# Mutational analysis of a minibinder against an Abi-like protein

Arginine and lysine carry positive charges at the ends of long hydrocarbon stems. A surface that mixes them with leucine, isoleucine and tyrosine therefore presents charged and oily groups side by side, and a binder must accommodate both. The site considered here, on an Abi-like protein from Bacteroidales, poses this problem to a helical minibinder of 66 residues.

Target sequence: MKYKDYEAAFSQARLSRYLNACAGDKNKALILYRYNLKLCQKFYGVLGLFEVVFRNAVNEHYKRHFGDEDWIRTQIHAGGMLESSPQVSDVTRYISKLSDAGKYTHDRLVSSVSFGFWTYLFNKQPFRKGGQSLLAIFPHKTKGLGQRAIYNELMEIKSFRNRIAHHEPICFDMDGNKDVEFAQSNYNQILKYVGFLGYNKNELFYGLDVLPDRTIQKIRDL

Starting binder sequence: KEVEEAVMKYLKETDDPEEIARKLIKKFKKEGAAILLHALLILEQFLDQEDRNIAEDVIGDAILSK

All structures and binding effects described here are computational predictions, and none was measured by experiment.

The starting binder meets the target with its third and fourth helices. Each design is made from the baseline, meaning the best design so far, and is compared with it.

Design 1. By the model's reckoning, the E56V variant is a far weaker binder than the baseline. E56, on helix 4, forms salt bridges with target R34, K38 and R214 and rests against target Y35. The variant yields no reliable bound structure, plausibly because a short, neutral valine cannot pair with any of these charges. E56 is retained.

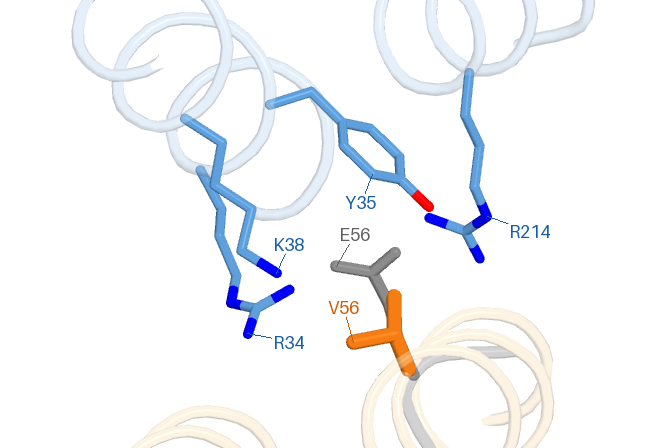
E56V overlaid on the baseline pose, with the old side chain in gray, the new one in orange and target R34, Y35, K38 and R214 in blue. Throughout, dashed lines are the polar contacts of just the one model drawn; some don't hold up in repeat predictions, and the text doesn't count them.

Design 2. Introduced into the baseline, A34D and E44L produce a large predicted loss in binding. On helix 3, A34 only grazes target Y3 and L30, while E44 pairs with target R34 and K38. The variant cannot be placed with confidence. Either a new charge beside nonpolar groups or the removal of salt bridges could be responsible, and neither mutation is kept.

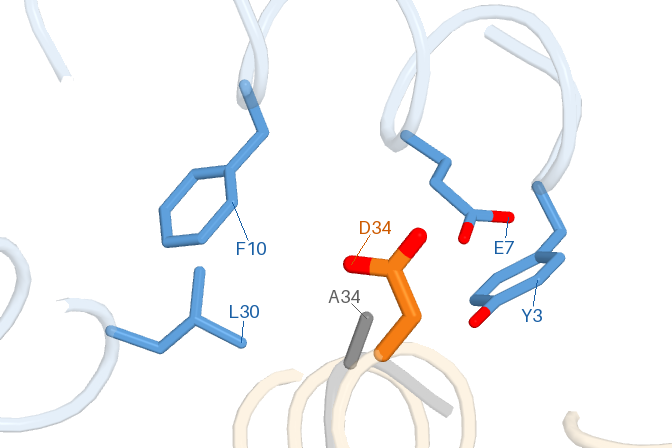
A34D overlaid on the baseline pose, near target Y3, E7, F10 and L30.

Design 3. With I63Q and L64R, the binder is expected to rank far below the baseline. Near the end of helix 4, I63 lies against target N27 and I31, and L64 against target K28, I31 and L222. Polar replacements probably spoil this largely hydrophobic contact, although no dependable complex emerges to show how. Both are discarded.

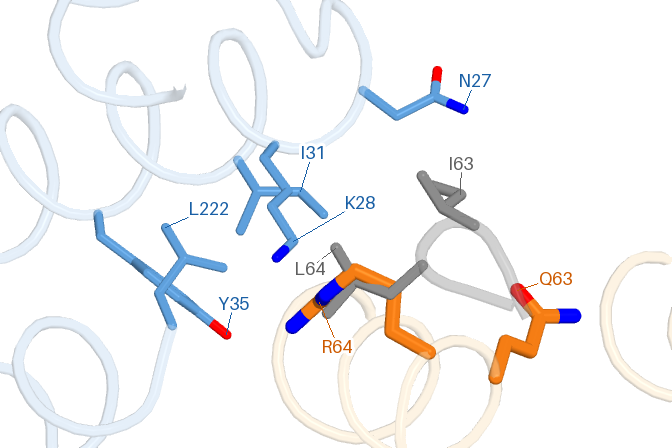
I63Q and L64R with target N27, K28, I31, Y35 and L222.

Design 4. The model rates the variant carrying L41R and L64F a much weaker binder than the baseline. L41, on helix 3, has no persistent target contact, whereas L64 sits against target K28, I31 and L222. The variant's binding mode is uncertain. Arginine may be repelled by the basic surface, or the phenyl ring may fit poorly, and the baseline stands.

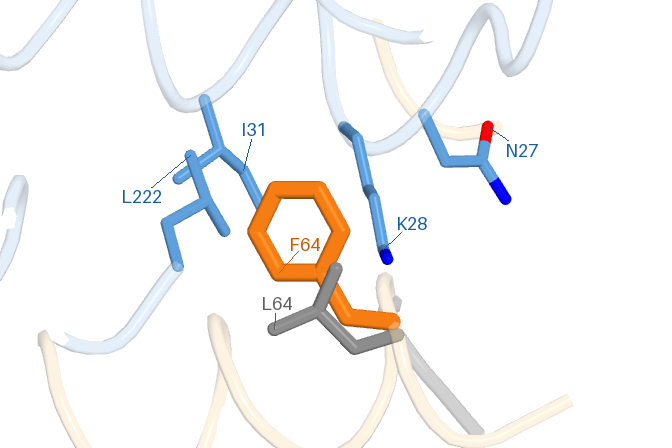
L64F overlaid on the baseline pose, near target N27, K28, I31 and L222.

Design 5. Placing E44Y in the baseline causes a large loss in computed binding. Tyrosine cannot reproduce the salt bridges from E44 to target R34 and K38, and no convincing bound arrangement is found. This single mutation suggests that the negative charge matters, although the ring's bulk may also interfere. E44 stays.

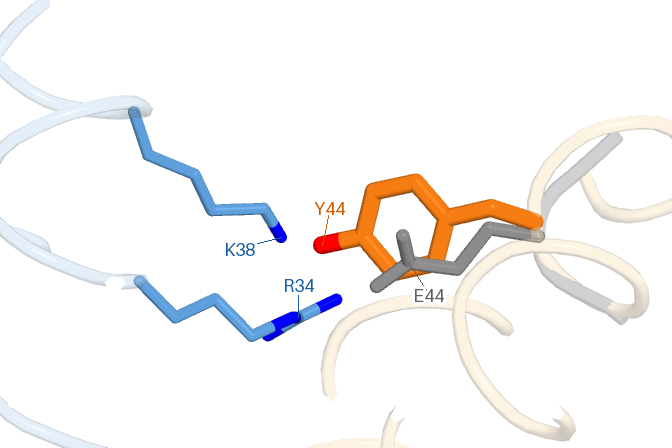
E44Y overlaid on the baseline pose, beside target R34 and K38.

Design 6. With H38Y, the binder is predicted to rank above the baseline. H38, on helix 3, touches only target Y6. Tyrosine keeps that contact, extends to target K2 and Y3, and hydrogen-bonds to the backbone of target M1 and Y3. Elsewhere, binder E56 gains a hydrogen bond to target Y35. The longer, hydroxyl-tipped side chain appears to reach backbone groups that histidine does not. H38Y joins the baseline.

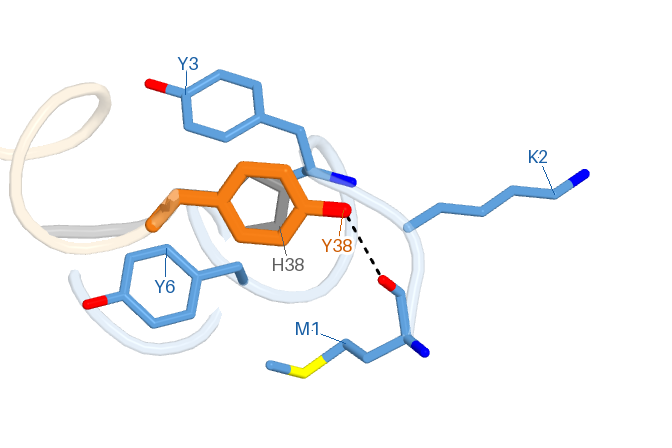
H38Y with target M1, K2, Y3 and Y6.

Design 7. By the model's estimate, the variant with L37Y and E56Y binds far more weakly than the baseline. L37, on helix 3, nestles against target Y6 and L30, where a tyrosine may be too large. Replacing E56 again removes its salt bridges, and again the complex cannot be modelled confidently. Given design 1, that loss could suffice, so L37Y cannot be judged separately. Neither is retained.

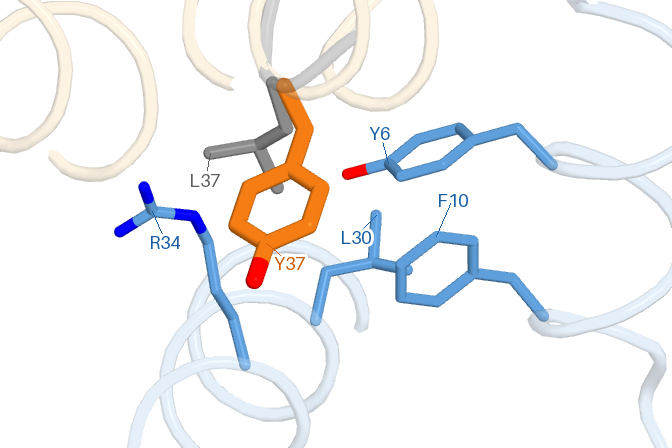
L37Y overlaid on the baseline pose, near target Y6, F10, L30 and R34.

Design 8. Introduced together, L41D and K66M produce a predicted gain in binding. In the current baseline, L41 contacts target M1 and Y6. Aspartate stays against Y6, hydrogen-bonds to it and forms a salt bridge with target R34. At the binder's tail, K66 has no lasting contact and methionine only brushes target N27. Binder L37 also gains contact with R34, while E56 loses its bonds to target Y35 and K38. The aspartate seems the likelier contributor, but the pair does not prove it. Both are carried forward.

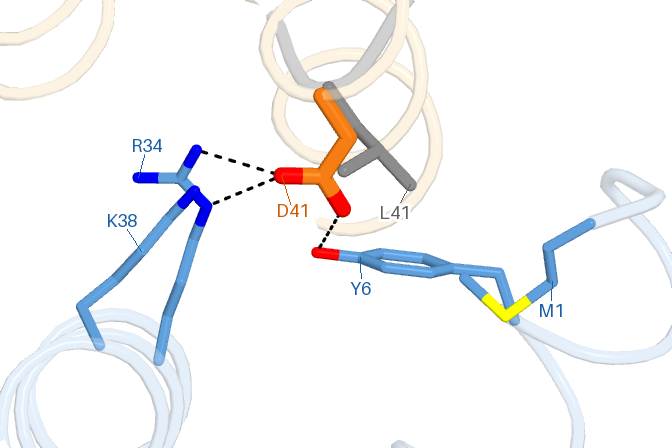
L41D with target M1, Y6, R34 and K38.

Design 9. With I63T, the binder is expected to rank below the baseline. Threonine preserves the backbone hydrogen bond to target N27 and still touches N27 and I31, but being smaller and more polar it probably covers them less well. Elsewhere, binder A33 gains contact with N27, while L37 parts from target R34 and Y38 from target Y6. I63 remains.

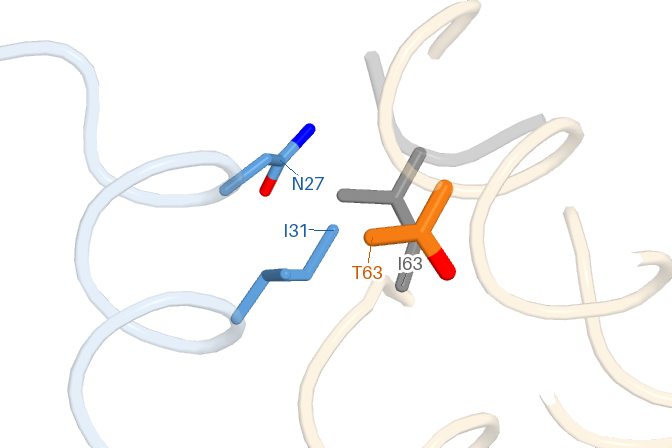
I63T with target N27 and I31.

Design 10. The model judges the variant with Y38W and D57G a far weaker binder than the baseline. Tryptophan still lies against target M1, K2 and Y3, but loses the contact with Y6 and the hydrogen bond to the M1 backbone. On helix 4, glycine abolishes the salt bridges from D57 to target R214 and K218 and may also loosen the helix. The two effects cannot be separated, and both mutations are dropped.

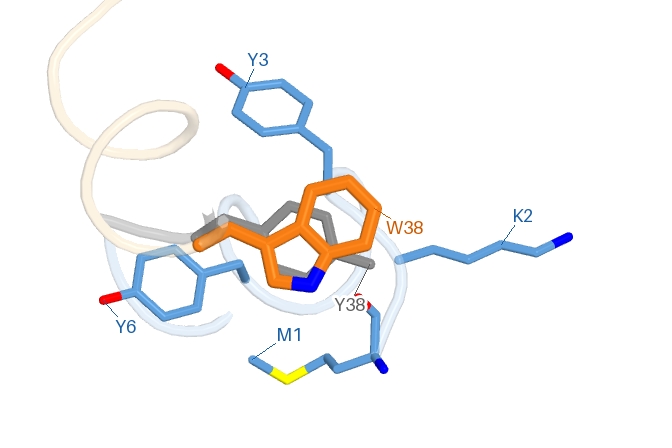
Y38W with target M1, K2, Y3 and Y6.

Design 11. Added to the baseline, E18K produces essentially no net change in predicted binding. Position 18 lies on helix 2, and neither side chain engages the target steadily, which presumably explains why a charge reversal is tolerated. The baseline keeps E18.

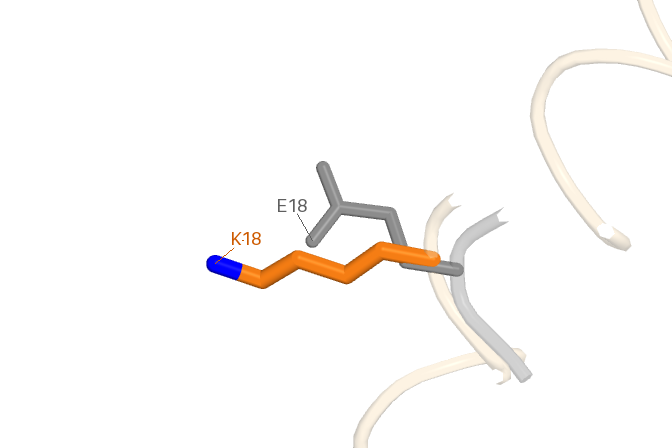
E18K, with no target residue near enough to be drawn.

Design 12. With L40E, the binder falls below the baseline in predicted binding. L40, on helix 3, leans on target R34. Glutamate instead forms salt bridges with target R34 and K38, but binder E56 exchanges R34 for K38, and Y38 loses its hydrogen bond to target M1. The new acid may simply compete with existing ones while giving up nonpolar packing. L40 is kept.

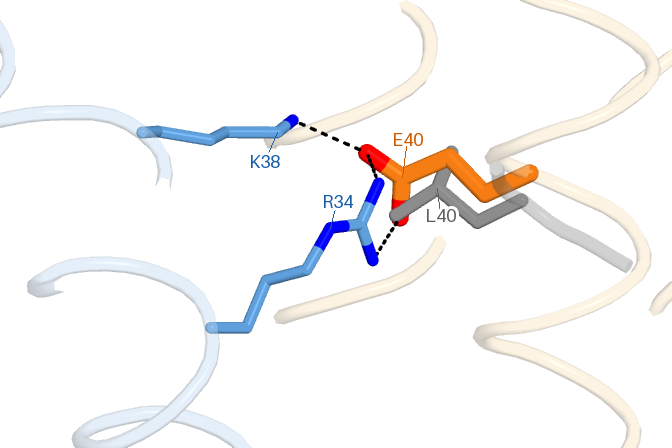
L40E with target R34 and K38.

Design 13. By the model's reckoning, the D41F variant is a weaker binder than the baseline. Phenylalanine touches target M1 and Y6, as leucine did, but forfeits the hydrogen bond to Y6 and the salt bridge to target R34. This supports the inference that these polar contacts contribute to the gain in design 8. D41 stays.

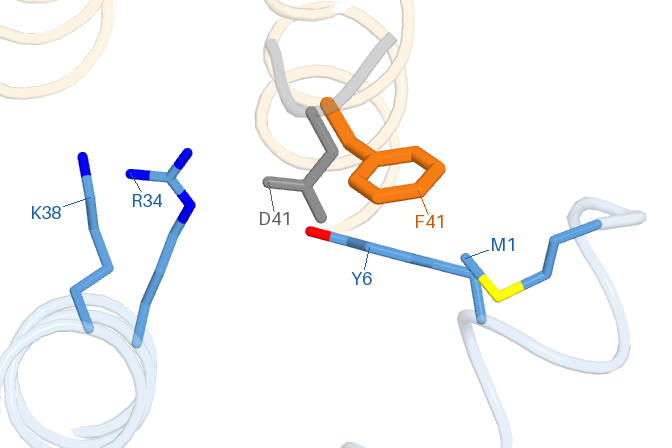
D41F with target M1, Y6, R34 and K38.

Design 14. Introduced into the baseline, L37V and D57N produce a large loss in modelled binding. L37 spans target Y6, L30 and R34, whereas the shorter valine reaches only L30. Asparagine replaces the salt bridges to target R214 and K218 with hydrogen bonds, and binder Y38 and D41 also shed contacts. Reduced packing and lost charge may both contribute. Neither mutation is adopted.

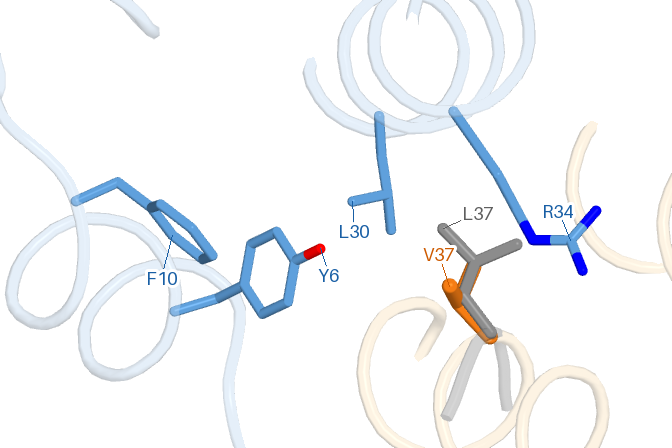
L37V with target Y6, F10, L30 and R34.

Design 15. With Q49P, the binder is predicted to rank alongside the baseline. The contact at this position shifts from target V210 to its loop neighbour D209, and binder Y38 loses its hydrogen bond to target M1 at no evident cost. Proline is probably tolerated because it sits near the start of helix 4, where a backbone amide hydrogen is not needed. Q49 is retained.

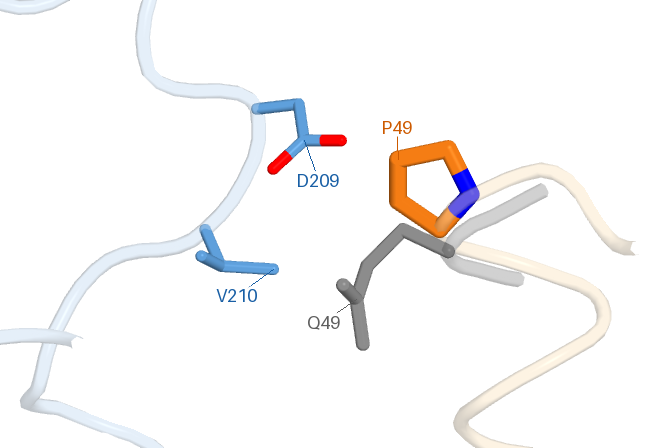
Q49P with target D209 and V210.

Design 16. The model makes the L40F variant a weaker binder than the baseline. Both side chains rest on target R34, while target Y6 gains packing from binder A34 and loses it from D41. These contacts do not clearly explain the result. L40 again remains.

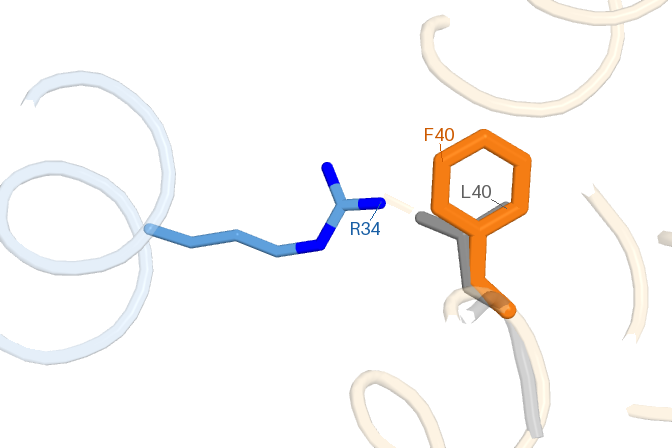
L40F with target R34.

Design 17. Introduced into the baseline, G60V produces a predicted gain in binding. G60, on helix 4, scarcely reaches target I31, whereas valine settles against it. The added side chain probably fills a gap and extends the hydrophobic contact made by binder I63 and L64. Binder Q49 also regains contact with target D209. G60V is kept.

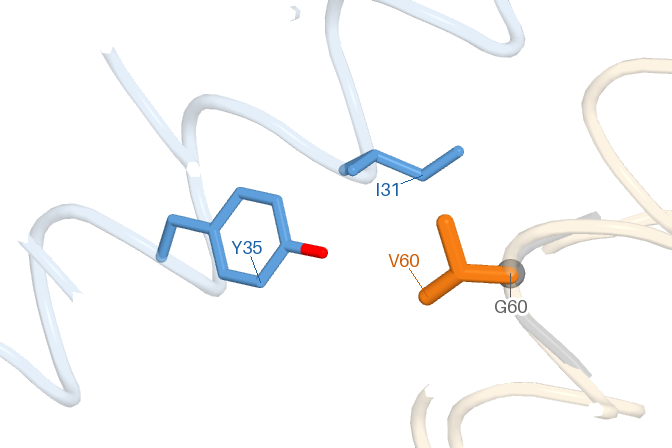
G60V with target I31 and Y35.

Design 17 is the best overall. It carries H38Y, L41D, K66M and G60V, has a confidently modelled interface, and ranks far above the starting binder in predicted binding.

Final binder sequence: KEVEEAVMKYLKETDDPEEIARKLIKKFKKEGAAILLYALDILEQFLDQEDRNIAEDVIVDAILSM

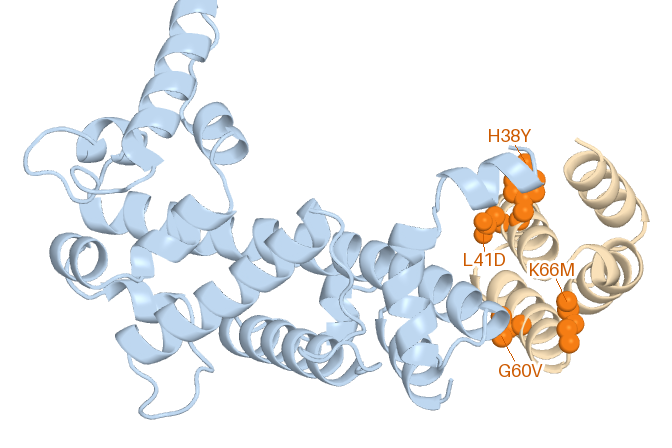
The whole final complex, with the target in pale blue, the binder in pale orange and the side chains that differ from the start as orange spheres.

Against this target, the predictions favor acids at particular places facing the basic residues. In the final complex, binder D41 pairs with target R34, E44 with R34 and K38, E56 with R34 and R214, and D57 with R214 and K218. Single mutations support the first three, while the evidence for D57 comes only from paired mutations.

Around these charges, the predictions favor aliphatic side chains: leucines at binder positions 37 and 40 over target L30 and R34, and V60, I63 and L64 around target I31. The support for L37 and L64 likewise rests on paired mutations. Tyrosine is preferred to histidine at position 38, although its contacts with the target's amino terminus vary and are not among those of the final model, where binder I35 meets target Y3.

Binder positions 18 and 49 tolerate the substitutions tried. The changes to avoid, according to the predictions, are removing the paired acids, making the hydrophobic contacts smaller or more polar, and replacing L40 with phenylalanine or glutamate, even though the latter forms salt bridges of its own.